Exposed aromatic rings and a strand's backbone ask different things of a binder: the rings favor nonpolar cover, while the backbone needs well-aligned hydrogen bonds. This site, on an HPr-rel-A system PqqD family protein from Bacteroidota, presents both, beside a helical surface. The binder is a nanobody, numbered sequentially along its chain. Nothing here was measured, and all structures and binding effects are computed predictions.

Target: MRIKKNIAISESGFMFNPITGESFTVNPIGTEILQMINDGFESDQIIEAICNKYQVDQHTFDKDLTDFTGMLDHHHLSQHHDKEEA

Starting nanobody: DVQLVESGGGLVQAGGSLRVSCAASGRTSSIEATGWFRQAPGKEREFVAAIMRKDGITYYADSVKGRFTISRDSAKNTVYLQMNSLKPEDTAVYYCAAMVPDRRVTSGIGPAIVYWGQGTQVTVSS

Co-folded model of the target and the binder:
């Protein structure tokens, strides 16, 4: 999972999709998730890091992360993992 | 709150040029991006161009790339859209939009708040 290269992302938690003209607000935890995605972290690494930092149940956060990435896909902000294209 | 006032619209012949302006006032420090959208009669509003506040990076719809240029004068809190090589299909009301974070977002990601201007008519005659 990766964020599409043409999506504008601000450190303050702002995203802009120039294909659709839509703009989004990302909360502080969401901004951390985006930074880890952009740094190449996989889902299990993100889950571990966030759950350790915020003392959140891994099962609960796994669902939240799935919902978050589903929202990214729905708004055309992310691209599919290359494994299935090969 | 942010207020936007567009100006500079008018009638121009195909192949001509026009510059529209968007002056921002109010809480302008909260703006993350300013852009232009347009709406032709009977059509939905569509994205035209945007400029990001922090780094000044610009984005354009494919239909206007190479012909339109968005720019900003930060001292005047004003954003411009220079429209060159105009075509009749560019005829529309052009709306300025200021995009502001919605601090009420609690579920990770949600829509930003968008402030709109009143629009300025651009008419391109053949």
């Amino acid at each position: 999972m990766r964020i599409k290269k043409n999506i504008a992302i601000s450190e303050s938690g702002f995203m802009f999709n120039p294909i659709t003209g839509e703009s989004f607000t990302v909360n502080p935890i969401g901004t951390e998730i985006l930074q880890m995605i952009n740094d190449g972290f996989e889902s299990d690494q993100i889950i571990e890091a966030i759950c350790n930092k915020y003392q959140v149940d891994q099962h609960t956060f796994d669902k939240d992360l799935t919902d978050f990435t589903g929202m990214l896909d729905h708004h055309h902000l992310s691209q599919h993992h290359d494994k299935e294209e090969a | 709150d942010v207020q936007l006032v567009e100006s500079g619209g008018g009638l121009v012949q195909a192949g001509g040029s026009l510059r529209v302006s968007c002056a921002a006032s109010g809480r302008t420090s909260s703006i993350e991006a300013t852009g232009w959208f347009r709406q032709a009669p009977g059509k939905e509003r569509e994205f035209v161009a945007a400029i990001m506040r922090k780094d000044g990076i610009t984005y354009y719809a494919d239909s206007v790339k190479g012909r339109f240029t968005i720019s900003r004068d930060s001292a005047k809190n004003t954003v411009y859209l220079q429209m060159n090589s105009l075509k009749p299909e560019d005829t529309a009301v052009y709306y300025c939009a200021a995009m502001v974070p919605d601090r009420r977002v609690t579920s990770g990601i949600g829509p930003a708040i968008v402030y709109w201007g009143q629009g300025t008519q651009v008419t391109v005659s053949s």

Each round makes replacements in the template, the best design so far, and is judged against it.

## Round 1: A50R + P101G

Binder Ala50 in CDR2 rests against target Phe16, while Pro101 in CDR3 grazes target Thr25. What do A50R + P101G do?

Prediction: The pair is computed to be strongly unfavorable. No reliable binding pose emerges. Arginine may crowd the aromatic patch, or glycine may loosen the loop.

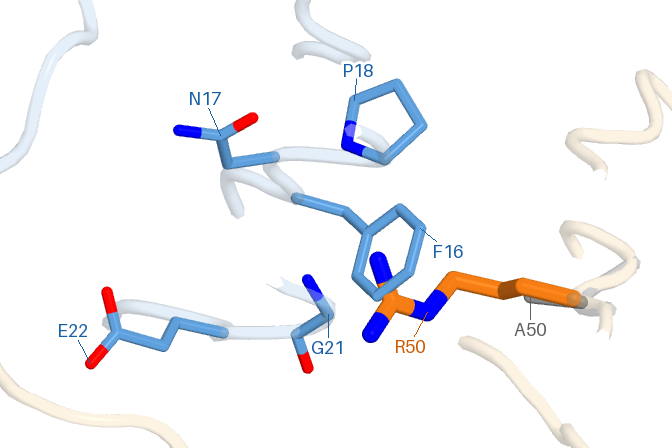
A50R overlaid on the template's pose near target Phe16, Pro18 and Gly21, with the old side chain gray, the new one orange and target residues blue. Dashes in these pictures mark polar contacts in a single prediction; the text follows the consensus of the predictions, so the two can differ.

## Round 2: Y59L + P101A

In CDR2, Tyr59 lies against target Ala8, Phe16 and Pro18, and CDR3's Pro101 skims target Thr25. How do Y59L + P101A fare?

Prediction: Affinity is expected to stay about the same, so the template stands. Leu59 keeps target Ala8 and Phe16 but loses Pro18, and Ala101 settles against target Thr25. Neither original ring seems essential, although gains and losses could cancel.

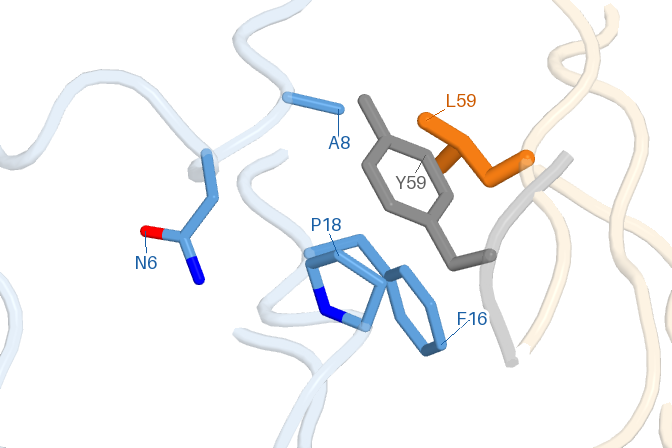
Y59L beside target Ala8, Phe16 and Pro18.

## Round 3: G108K

Gly108 in CDR3 forms a backbone-to-backbone hydrogen bond with target Asn27. What happens when G108K adds a side chain?

Prediction: It is expected to enhance affinity, and Lys108 enters the template. The bond remains, and lysine lies against target Asn27, Gly30, Ile33 and Phe68. Its long hydrocarbon stem probably fills space that glycine leaves empty. Binder Ser107 and Pro111 gain backbone hydrogen bonds to the target, while Thr106 loses its own.

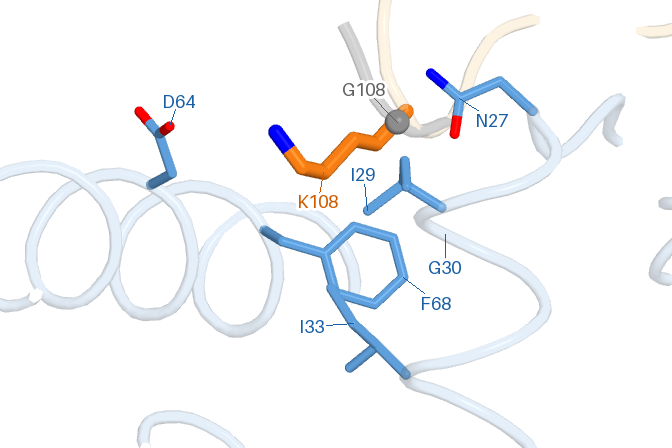
G108K among target Asn27, Gly30, Ile33 and Phe68.

## Round 4: M52D + V105F

The template's Met52, in CDR2, touches target Ala8 and Phe14, and Val105 in CDR3 touches target Thr25. Do M52D + V105F suit these spots?

Prediction: Together they are expected to reduce affinity sharply. The complex has no dependable pose. Lost nonpolar cover at 52 or extra bulk at 105 could be responsible.

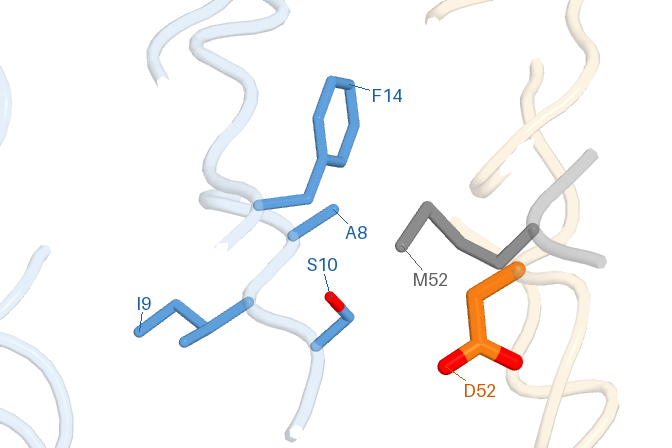
M52D near target Ala8, Ser10 and Phe14.

## Round 5: E32V + G110Y

Glu32 in CDR1 hydrogen-bonds to target Ser10 and Ser12 and leans on Phe14. Gly110 in CDR3 pairs with the backbone of target Thr25. What follows from E32V + G110Y?

Prediction: This is expected to hurt badly. No convincing pose is found. Valine cannot make glutamate's side-chain hydrogen bonds, and tyrosine may not fit where the backbones meet.

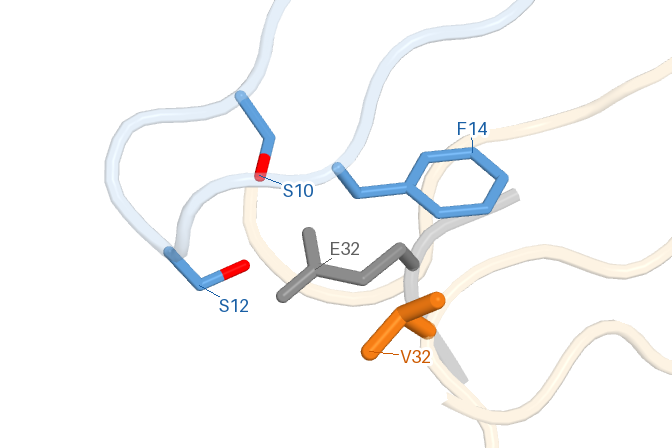
E32V beside target Ser10, Ser12 and Phe14.

## Round 6: M52D + I113Y

Binder Met52 contacts target Ala8 and Phe14, whereas Ile113 in CDR3 has no lasting target contact. What is the effect of M52D + I113Y?

Prediction: The combination is computed to be highly unfavorable. The binding pose is uncertain, and this pair alone cannot show which replacement is responsible.

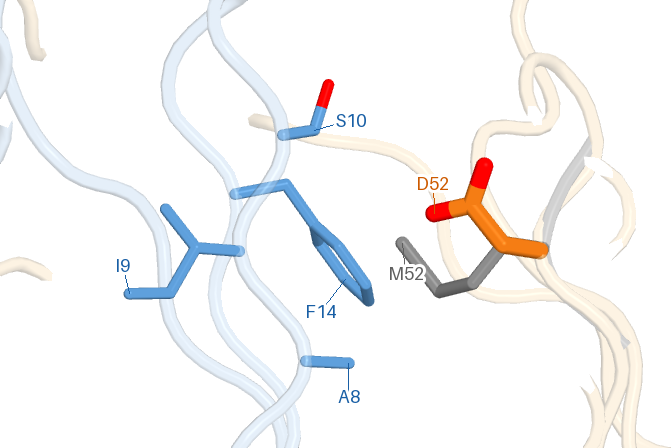
M52D overlaid on the template's pose near target Ala8, Ser10 and Phe14.

## Round 7: T106P + A112G

Within CDR3, Thr106 brushes target Asn27. Ala112 nestles against target Phe14, Ser23 and Phe24, pairing with Ser23's backbone. How do T106P + A112G play out?

Prediction: A large drop in affinity is expected. Gly112 keeps the backbone bond but loses the packing, and Pro106 makes no steady contact. Alanine's methyl group may be valuable filler, though proline could also distort the loop.

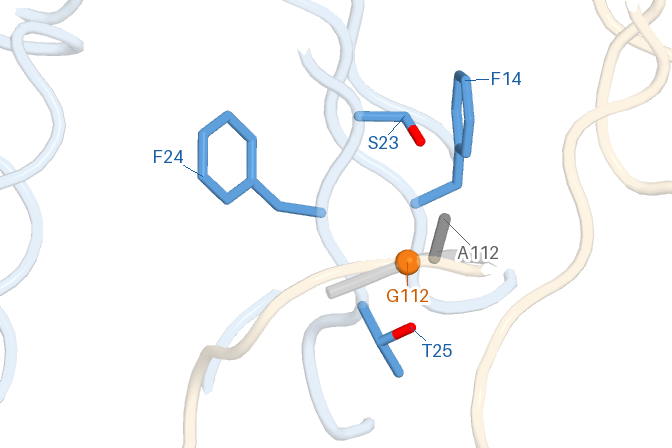
A112G against target Phe14, Ser23 and Phe24.

## Round 8: E32V + M52D

Binder Glu32 bonds to target Ser10 and Ser12, and both it and Met52 touch target Phe14, with Met52 also reaching Ala8. What do E32V + M52D make of this corner?

Prediction: They are computed to be very unfavorable. Asp52 takes over the serine hydrogen bonds, but Val32 only grazes target Phe14 and Thr25, and binder Ala50 and Met99 lose target Phe16. The new bonds apparently do not repay the lost aromatic cover.

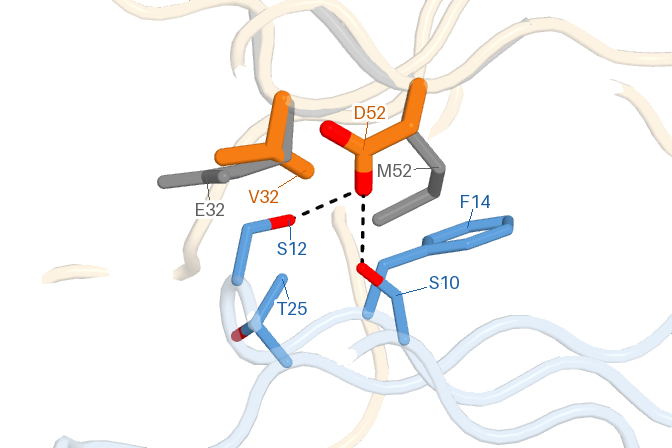
E32V + M52D near target Ser10, Ser12 and Phe14, with the old binder overlaid on the new pose.

## Round 9: A33S + D102E

Ala33 in CDR1 sits on target Phe14, and Asp102 in CDR3 makes a backbone hydrogen bond to target Thr25. Do A33S + D102E matter?

Prediction: They are expected to hurt considerably. Both contacts survive, although binder Glu32 and Pro111 lose bonds to target Ser10 and Thr25, respectively. A hydroxyl may suit the ring poorly, but the contacts do not fully explain so large an effect.

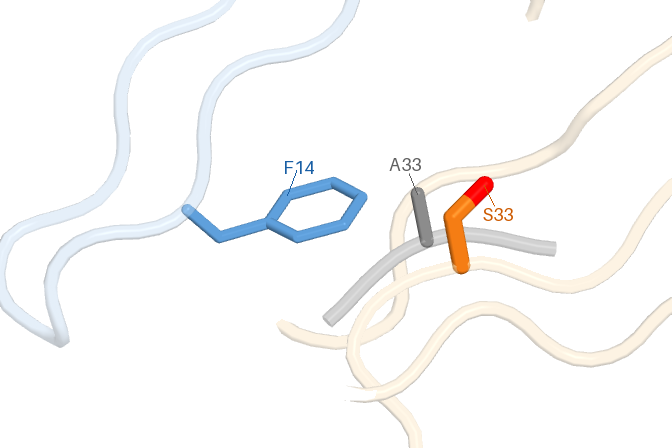
A33S next to target Phe14.

## Round 10: I113Y

Binder Ile113 makes no consistent contact with the target. What does I113Y do alone?

Prediction: It is expected to reduce affinity greatly. No trustworthy pose remains. Isoleucine may support the shape of CDR3, or tyrosine may crowd the interface. This replacement could suffice to explain round 6.

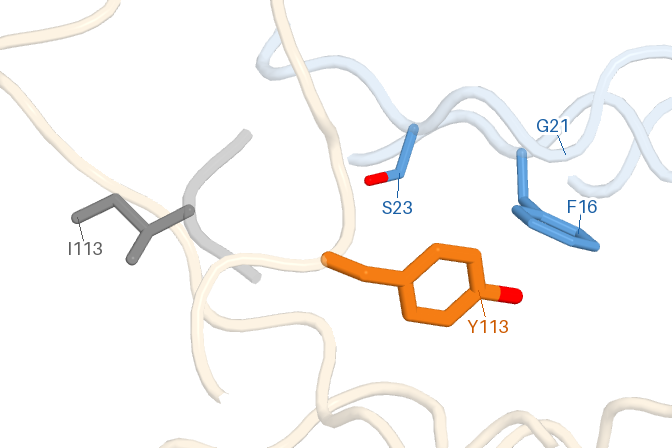
I113Y overlaid on the template's pose near target Phe16, Gly21 and Ser23.

## Round 11: S107P

Ser107 in CDR3 makes a backbone hydrogen bond to target Asn27. How does the loop respond to S107P?

Prediction: Proline is computed to be strongly unfavorable. The nanobody cannot be placed with confidence. Proline's ring restricts the backbone, perhaps straining the stretch that carries binder residues 108 and 109.

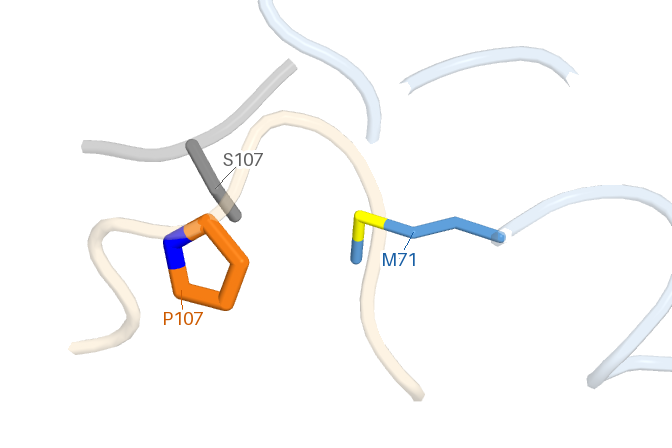
S107P near target Met71.

## Round 12: M52D + T106E

Binder Met52 meets target Ala8 and Phe14, and Thr106 lightly touches target Asn27. What comes of adding acids with M52D + T106E?

Prediction: Expected affinity falls steeply. There is no well-defined pose to inspect. Either carboxylate might shed water without finding a partner, but their effects cannot be separated.

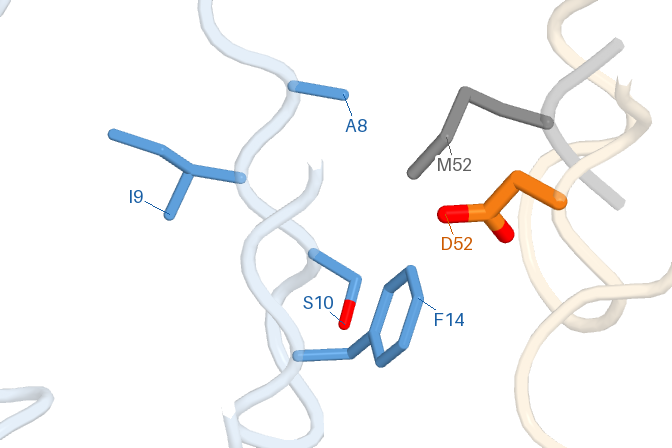
M52D beside target Ala8, Ser10 and Phe14.

## Round 13: K108G + I109Y

Binder Lys108 lies along target Asn27, Gly30, Ile33 and Phe68, while its CDR3 neighbor Ile109 fits among target Phe24, Val26, Phe68 and Met71. What if K108G + I109Y shift the bulk along the loop?

Prediction: The shift is expected to hurt severely. Gly108 retains only its backbone bond, and Tyr109 touches only target Met71. Undoing round 3 probably costs something, and tyrosine seems too large or polar for the pocket.

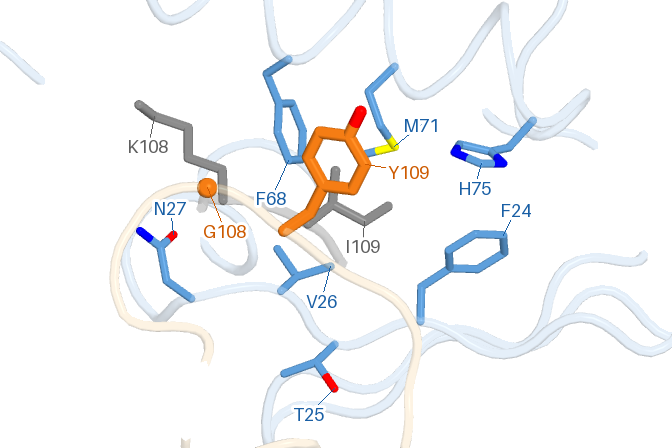
K108G + I109Y near target Phe24, Val26, Asn27, Phe68 and Met71.

## Round 14: A33Y

Binder Ala33 offers target Phe14 a methyl group. How does A33Y, which offers a ring, compare?

Prediction: It is computed to be far less favorable. No credible pose is obtained. Aromatic rings can stack well, but this space is probably too tight for a rigid tyrosine.

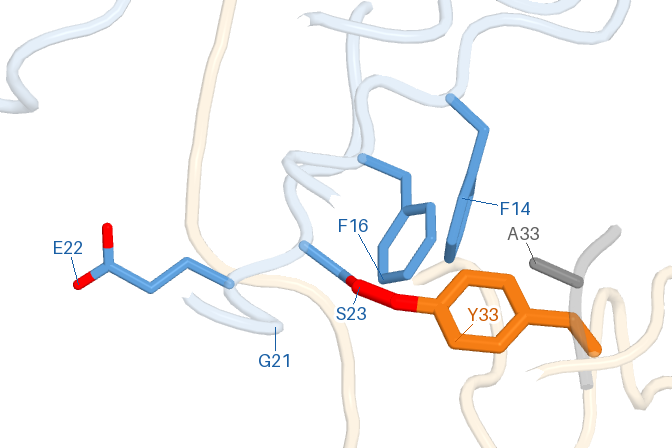
A33Y near target Phe14, Phe16 and Ser23.

## Round 15: A33L + M52D

Binder Ala33 and Met52 share target Phe14, and Met52 also touches target Ala8. What results from A33L + M52D?

Prediction: The pair is expected to enhance affinity, and both replacements join the template. Leu33 spans target Phe14 and Phe16, and binder Pro101 gains Phe14, while Asp52 has no steady target contact. Binder Ala50 loses target Phe16, and Tyr59 loses Pro18. Leucine may supply the cover missing from earlier Asp52 variants, though neither replacement is tested alone.

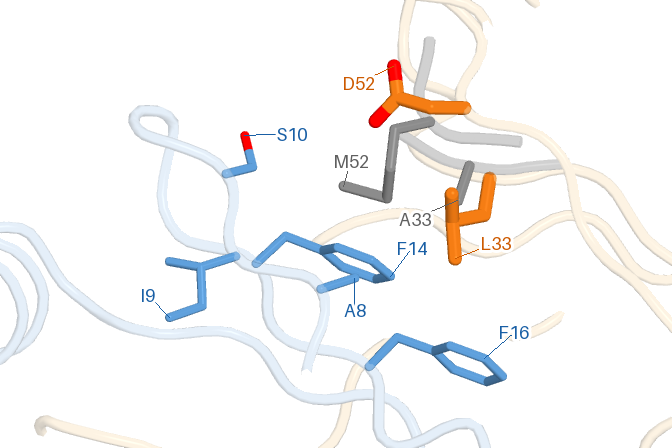
A33L + M52D around target Ala8, Phe14 and Phe16.

## Round 16: Y59S + R103K

Binder Tyr59 now touches just target Ala8, and Arg103 in CDR3 hydrogen-bonds to the backbone of target Ser12. Where do Y59S + R103K lead?

Prediction: They are expected to reduce affinity substantially. The pose becomes unreliable. Serine lacks the nonpolar bulk that leucine kept in round 2, and lysine may not reproduce arginine's bonding geometry.

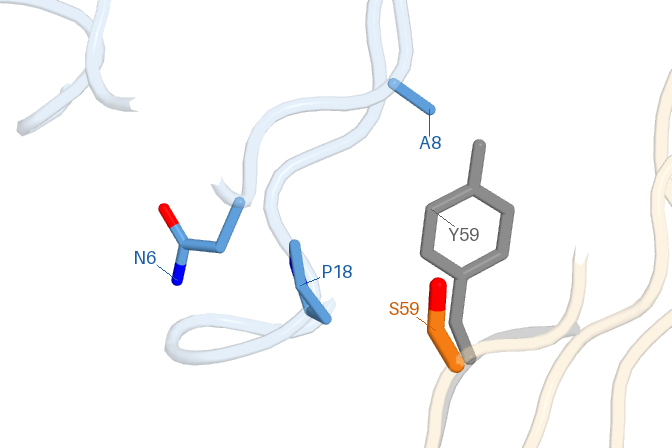
Y59S overlaid on the template's pose near target Asn6, Ala8 and Pro18.

## Round 17: K108L + I109L

In the current template, Lys108 contacts target Asn27, Ile33 and Phe68 and forms a salt bridge with Asp64. Ile109 contacts target Phe24, Val26, Phe68 and Met71. How do K108L + I109L compare?

Prediction: They are expected to help, and both are carried forward. Leu108 keeps the backbone bond to target Asn27 and packs against Ile29, Gly30, Ile33, Asp64 and Phe68. Leu109 keeps its partners except target Val26. Nonpolar fit plausibly outweighs the lost salt bridge, but credit belongs to the pair.

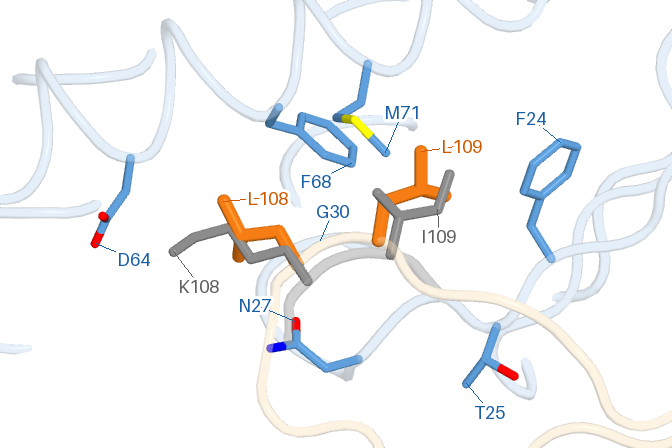
K108L + I109L among target Phe24, Asn27, Gly30, Asp64, Phe68 and Met71.

## Round 18: V105F + S107P

Binder Val105 rests on target Thr25, and Ser107 makes a backbone bond to target Asn27. What do V105F + S107P do in this template?

Prediction: They are computed to be markedly unfavorable. Phe105 finds no stable contact, while Pro107 keeps the backbone bond. Lost packing may add to the proline strain suspected in round 11.

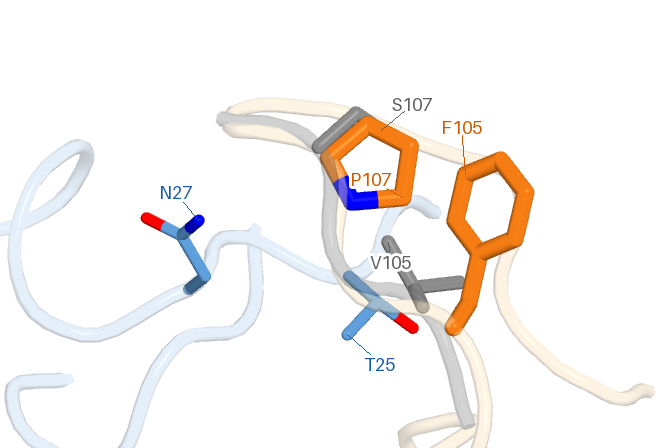
V105F + S107P beside target Thr25 and Asn27.

## What this target wants

The best design comes from round 17 and differs from the start by A33L + M52D + G108L + I109L. It is computed to be far more favorable than the starting nanobody, with a confidently predicted interface.

Final nanobody: DVQLVESGGGLVQAGGSLRVSCAASGRTSSIELTGWFRQAPGKEREFVAAIDRKDGITYYADSVKGRFTISRDSAKNTVYLQMNSLKPEDTAVYYCAAMVPDRRVTSLLGPAIVYWGQGTQVTVSS

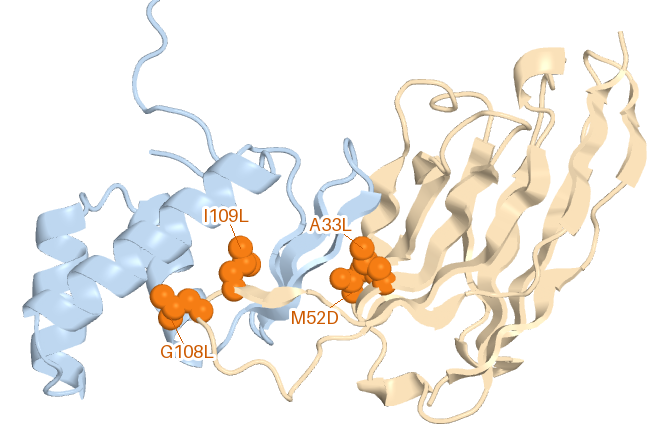
The final complex, with the target pale blue, the binder pale orange and side chains that differ from the start as orange spheres.

The predictions favor aliphatic cover on two target surfaces. Over Phe14 and Phe16, that means binder Leu33, paired with Asp52 and supported by Met99 and framework Phe47. Around target Ile33, Phe68 and Met71, it means leucines at binder positions 108 and 109.

Between these surfaces, the models favor preserving CDR3's backbone hydrogen bonds to target Ser23, Thr25 and Asn27, with small binder residues Gly110 and Ala112. They also favor keeping the polar groups of binder Glu32 and Arg103 near target Ser12, and some nonpolar bulk at binder position 59.

The clearest things to avoid in the binder are tyrosine at 33 or 113 and proline at 107, each computed to be strongly unfavorable alone. Aromatics at 105, 109 or 110, and Asp52 without Leu33, are also disfavored, though only in combinations.